Interviewer: What chemical problem does this site pose?

Designer: The target, a DUF1330 domain-containing protein from Hyphomicrobiales, presents helices where small nonpolar side chains lie among charged ones, beside polar strand residues. A binder must cover the nonpolar surface without stranding those charges away from water. All structures and binding effects here are computational predictions, not measurements.

Interviewer: The target sequence is: MKSFIATYDIEAAPGDPHNTFLEAAVARGWTDTLRVGDRSERLPNSTLIGNFRNLDDAHRSFEAAITDANETMSPATLTVERRYIVERASGGRLLARKTQWVKRNIARLNSLLRPKARKEGRDAK

The starting nanobody, numbered sequentially like the target, is: QLQLVESGGGLVQAGGSMRLSCAASRNINVNVVGWHRQAPGKQRELVAKIFRRFTNYADSVKGRFTISRDNTKNTVYLQMNSLKVEDTAVYYCAAEERRTGEFYWGQGTQVTVSS

Each step alters the template, the best design so far. What does Arg52Thr/Phe54Ile in CDR2 do?

Designer: Predicted affinity falls. In the template, binder Arg52 rests against target Glu23, while Phe54 lies across the target's helical Glu23, Ala24, Asp68, Ala69 and Thr72. The variant cannot be placed reliably. Isoleucine may cover that patch less well than a ring, but either substitution could be responsible.

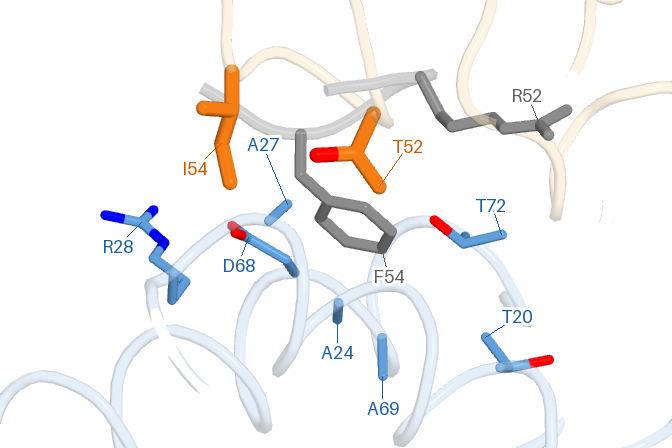
Phe54Ile and Arg52Thr are shown with target Ala24, Asp68 and Thr72, with old side chains gray, new ones orange and target residues blue. Only one of the repeated predictions is pictured each time, with dashes for its possible hydrogen bonds; only those that persist from model to model count as bonds in the text.

Interviewer: And Asn31Tyr/Asn56Tyr/Glu102Asp, one in each CDR?

Designer: That is a predicted gain, and it becomes the template. Binder Asn56 only grazes target Ala27 and Arg28, whereas Tyr56 packs against Arg28, plausibly because a ring suits arginine's flat, charged end. Binder positions 31 and 102 make no lasting contact before or after, though they may contribute.

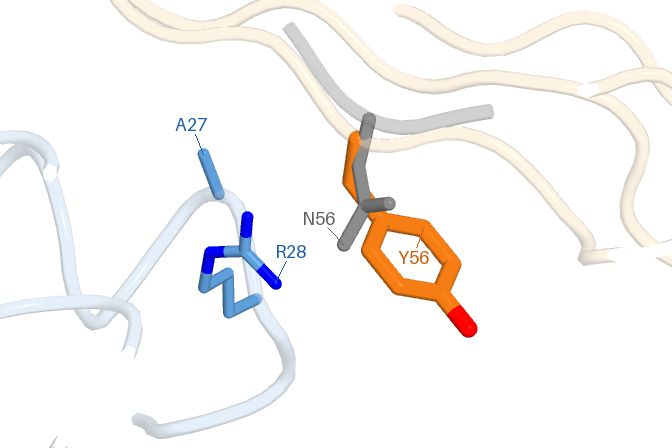
Asn56Tyr is shown with target Ala27 and Arg28.

Interviewer: What about Arg52Tyr/Arg98His, in CDR2 and CDR3?

Designer: It is a poorer predicted binder. Tyr52 still meets target Glu23, and His98 still meets target Val26, but the shorter, mostly neutral histidine loses the salt bridge to target Asp32. The binder shifts: its Tyr56 leaves Arg28, and its Arg99 takes over Asp32 while pressing against the like-charged target Arg42.

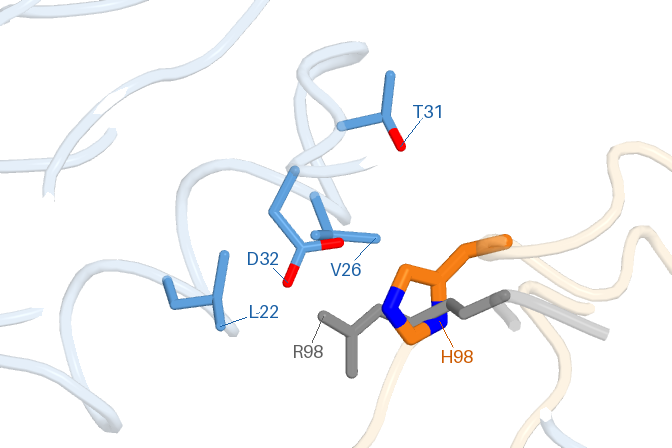
Arg98His is shown with target Val26 and Asp32.

Interviewer: How does Lys49Val/Phe54Lys in CDR2 fare?

Designer: It gives a large predicted loss, with no dependable pose. Binder Lys49 only brushes target Ala27 and Gly29, whereas Phe54 is extensively packed. Putting a charge against the target's alanines is probably costly, even with acidic residues nearby.

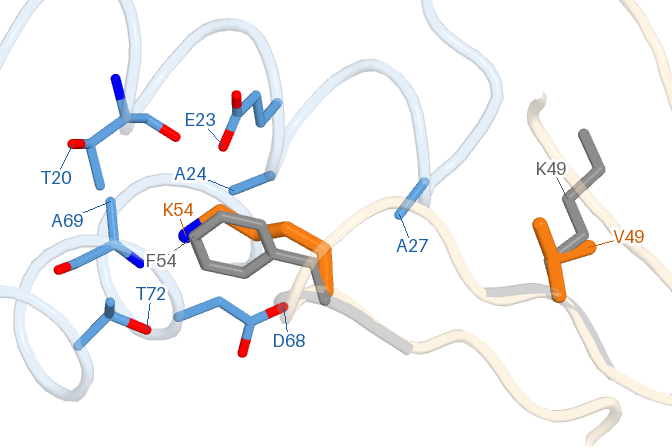
Phe54Lys and Lys49Val are overlaid on the template's pose, with target Glu23, Ala24 and Asp68.

Interviewer: And Arg52Lys/Phe103Glu?

Designer: Predicted affinity rises, and both are carried forward. Lys52 packs against target Glu23 as arginine does, and CDR3 position 103 has no stable contact either way. Its neighbour Asp102, however, gains a salt bridge to Arg35 on a target strand, so the benefit may be indirect.

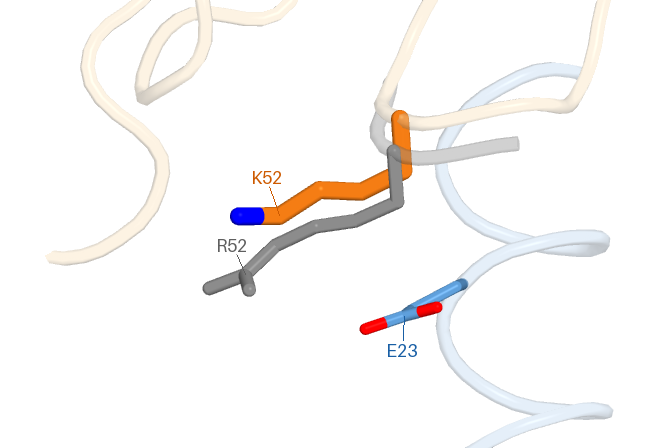
Arg52Lys is shown with target Glu23.

Interviewer: What comes of Lys52Gly/Arg98Tyr/Arg99Tyr?

Designer: It is predicted to bind far more weakly, and its placement is uncertain. The step removes positive side chains facing target Glu23 and Asp32, plus Arg99, which skims target Thr33 and Ser40. Tyrosine cannot replace Arg98's salt bridge, which may be part of the cost.

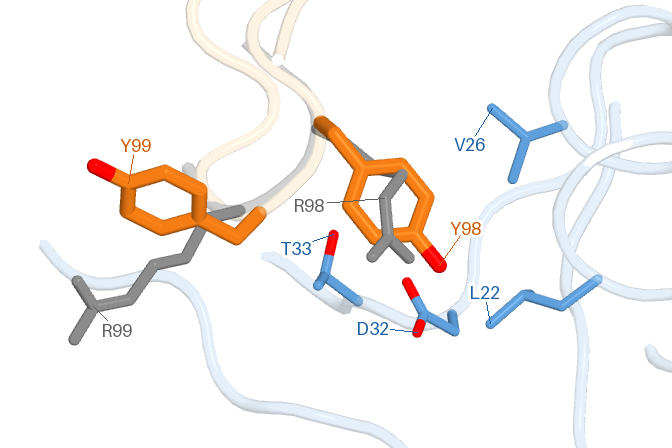
Arg98Tyr and Arg99Tyr are overlaid on the template's pose, with target Val26, Asp32 and Thr33.

Interviewer: And Arg53Asn/Phe54Val in CDR2?

Designer: Predicted affinity falls sharply. In the template, binder Arg53 leans on target Thr72, which Phe54 also touches. No reliable pose emerges, but both replacements are shorter, and valine seems too small to span the helical patch.

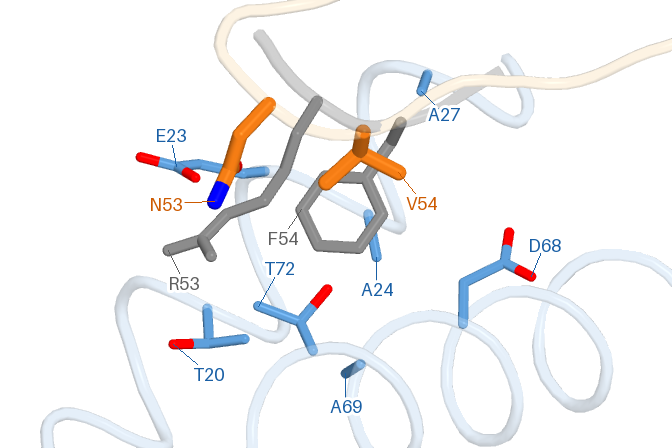
Phe54Val and Arg53Asn are shown with target Ala24, Ala69 and Thr72.

Interviewer: What does Lys52Tyr/Arg98Thr/Arg99Asn do?

Designer: It makes a much poorer predicted binder, without a trustworthy pose. Tyr52 can pack against target Glu23, as seen earlier, so suspicion falls on CDR3, where short, neutral Thr98 cannot form the ion pair with target Asp32. The substitutions are not separated, though.

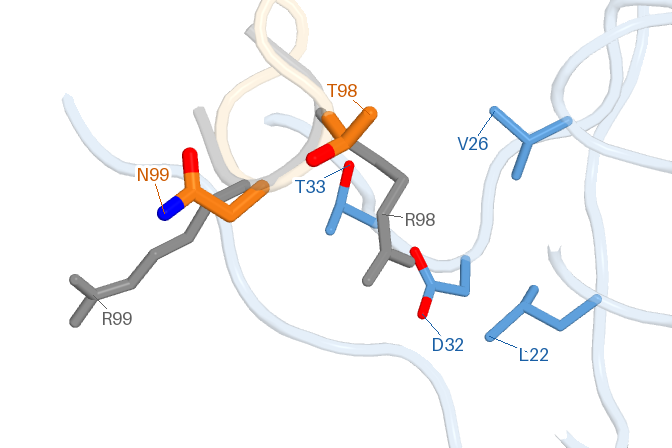
Arg98Thr and Arg99Asn are overlaid on the template's pose, with target Val26 and Asp32.

Interviewer: And Phe51Gln/Phe54Ser?

Designer: The predicted loss is large. Binder Phe51 covers target Glu23, Val26 and Ala27, adjoining the patch under Phe54. With both CDR2 rings replaced, the variant has no convincing placement, presumably because polar side chains suit this carbon-rich surface poorly.

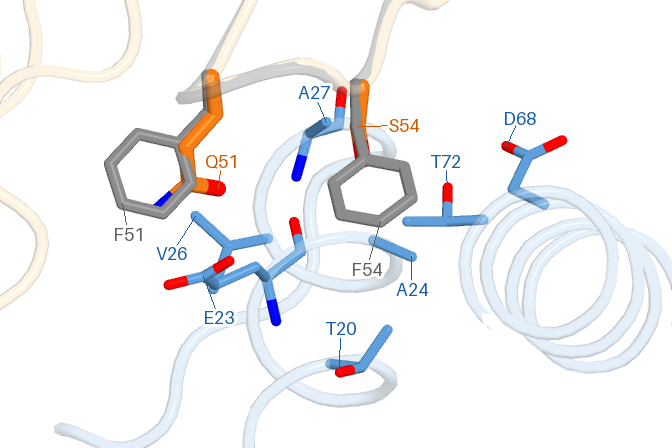
Phe54Ser and Phe51Gln are overlaid on the template's pose, with target Ala24, Val26 and Ala27.

Interviewer: How about Val32Glu/Phe54Leu/Thr100Gln?

Designer: Predicted affinity falls steeply, leaving the pose unresolved. In the template, CDR1's Val32 lightly touches target Val26, and CDR3's Thr100 makes backbone hydrogen bonds with target Arg35 and Ser40. A charge beside valine, leucine's lack of a flat ring or a disturbed CDR3 could each hurt.

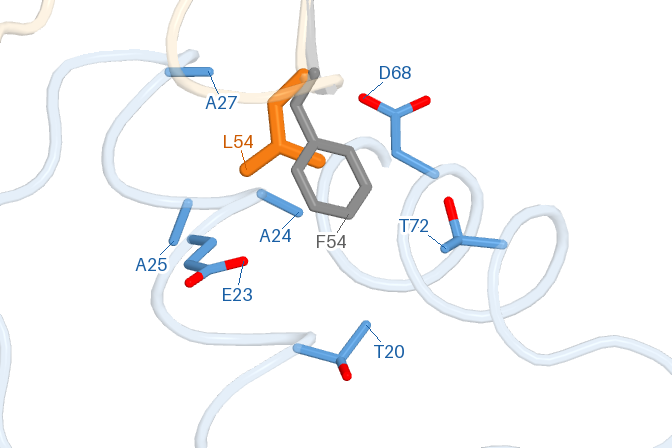
Phe54Leu is overlaid on the template's pose, with target Glu23, Ala24 and Thr72.

Interviewer: And Ile28Thr/Lys52Arg?

Designer: It is predicted to bind more weakly. Arg52 keeps the packing against target Glu23 and adds a salt bridge, while CDR1 position 28 has no persistent contact in either form. The contacts do not explain this loss.

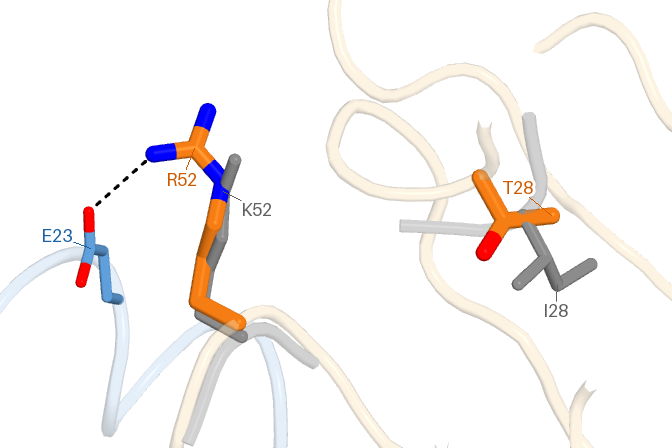
Lys52Arg and Ile28Thr are shown with target Glu23.

Interviewer: What happens with Arg53Ser/Arg99Tyr?

Designer: Predicted affinity is about level, so the template stays. Ser53 only grazes target Thr72, where arginine packs, and Tyr99 skims target Ser40 much as Arg99 does. Neither arginine side chain appears essential.

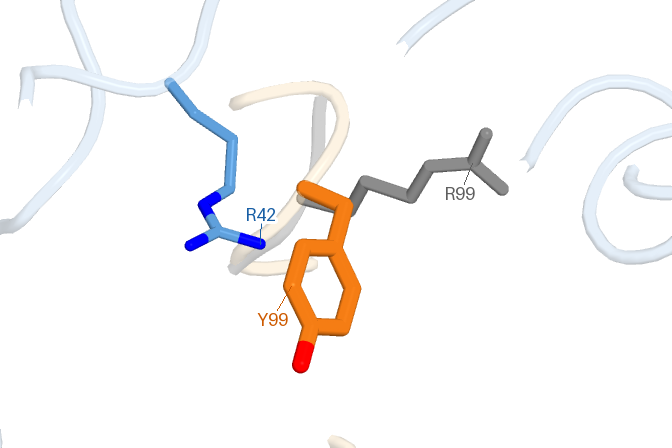
Arg99Tyr is shown with target Arg42, with the template overlaid on the variant's pose.

Interviewer: And Phe51Arg/Arg53Leu?

Designer: That is a large predicted loss, with no credible pose. Since position 53, beside target Thr72, tolerates serine, the likelier cause is Arg51, which would bring charge to target Val26 and Ala27 in place of a ring. Leu53 may still contribute.

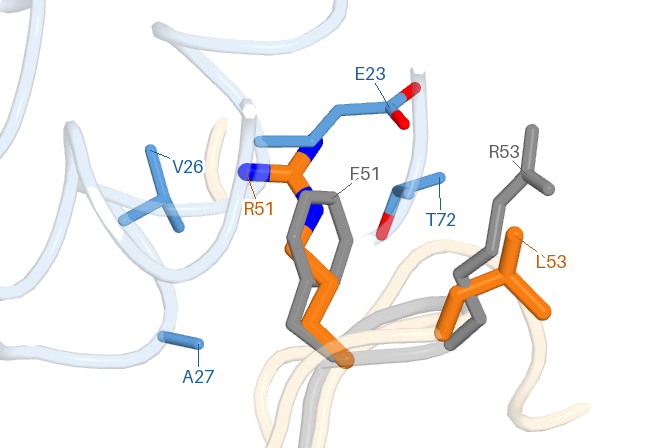
Phe51Arg and Arg53Leu are overlaid on the template's pose, with target Val26, Ala27 and Thr72.

Interviewer: How does Val32Ile/Lys52Thr compare?

Designer: It is a poorer predicted binder. Ile32 packs more fully against target Val26, Thr52 hydrogen-bonds to target Glu23, and binder Arg53 gains a salt bridge to that glutamate. But binder Asp102 loses its bridge to target Arg35, which may outweigh those additions.

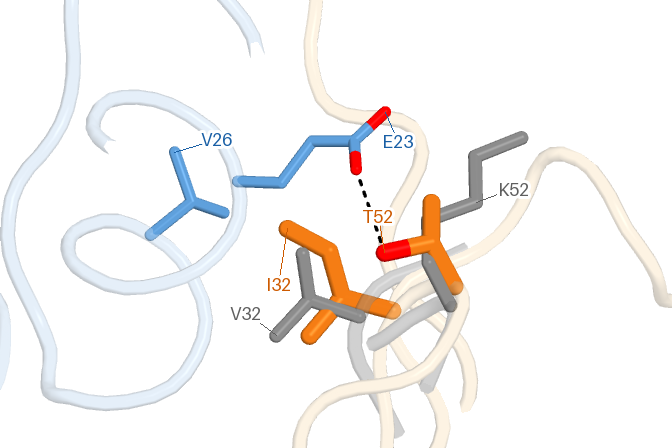
Lys52Thr and Val32Ile are shown with target Glu23 and Val26.

Interviewer: And Val30Asp/Arg98Lys?

Designer: It is predicted to bind more tightly and becomes the template. Lys98 preserves arginine's packing against target Val26 and its salt bridge to Asp32. CDR1 position 30 makes no sustained contact before or after, so the contacts leave the gain unexplained.

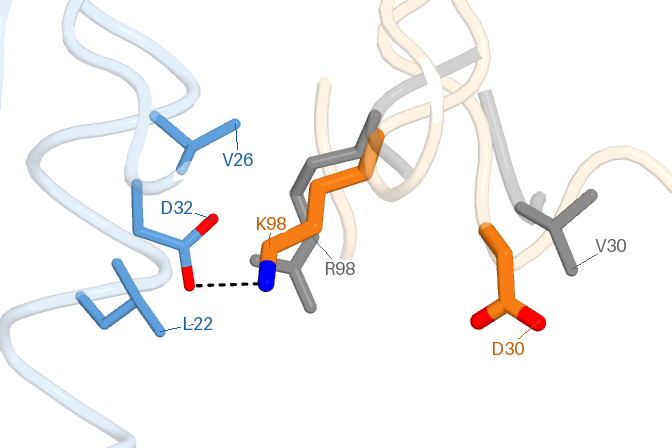
Arg98Lys and Val30Asp are shown with target Val26 and Asp32.

Interviewer: What about Arg99Gly/Asp102Ile in CDR3?

Designer: Predicted affinity falls a long way. Gly99 keeps a backbone hydrogen bond to target Ser40 and adds others to Thr31 and Thr33, but binder Thr100 loses its bond to Ser40. Ile102 merely brushes target Arg35, and the vanished salt bridge is a plausible cause, perhaps alongside glycine's flexibility.

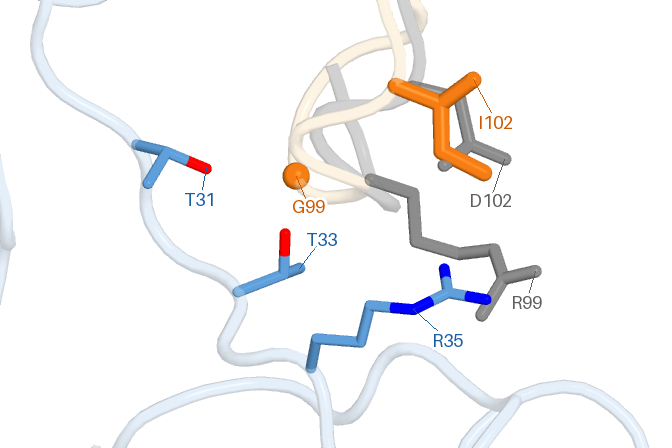
Arg99Gly and Asp102Ile are shown with target Thr31, Thr33 and Arg35, with the template overlaid on the variant's pose.

Interviewer: Which design ranks highest overall?

Designer: The one carrying Val30Asp/Asn31Tyr/Arg52Lys/Asn56Tyr/Arg98Lys/Glu102Asp/Phe103Glu. It is a far better predicted binder than the start, with moderate confidence in its modelled interface. Its sequence is: QLQLVESGGGLVQAGGSMRLSCAASRNINDYVVGWHRQAPGKQRELVAKIFKRFTYYADSVKGRFTISRDNTKNTVYLQMNSLKVEDTAVYYCAAEEKRTGDEYWGQGTQVTVSS

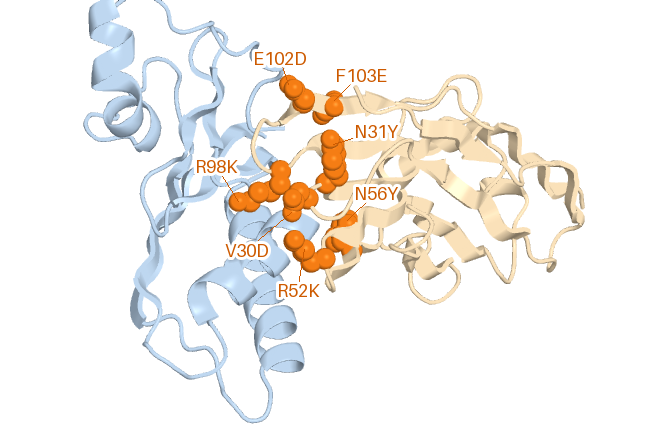
The whole complex is shown with the target pale blue, the binder pale orange and side chains differing from the start as orange spheres.

Interviewer: So what does this target want from a binder?

Designer: The predictions favor aromatic CDR2 side chains on the target's helices: Phe51 over Val26 and Ala27, Phe54 spanning Ala24 to Thr72, and Tyr56 against Arg28. Around them, they favor complementary charges, with binder Lys52 beside target Glu23, Lys98 paired with Asp32, and Asp102 with Arg35. Binder positions 99 and 100 add backbone hydrogen bonds to target Ser40, while the side chains at 53 and 99 seem more negotiable.

These preferences are inferred from combined substitutions. They argue against making either phenylalanine smaller, polar or charged, against neutralizing position 98 or 102, and against assuming that an extra contact raises predicted affinity.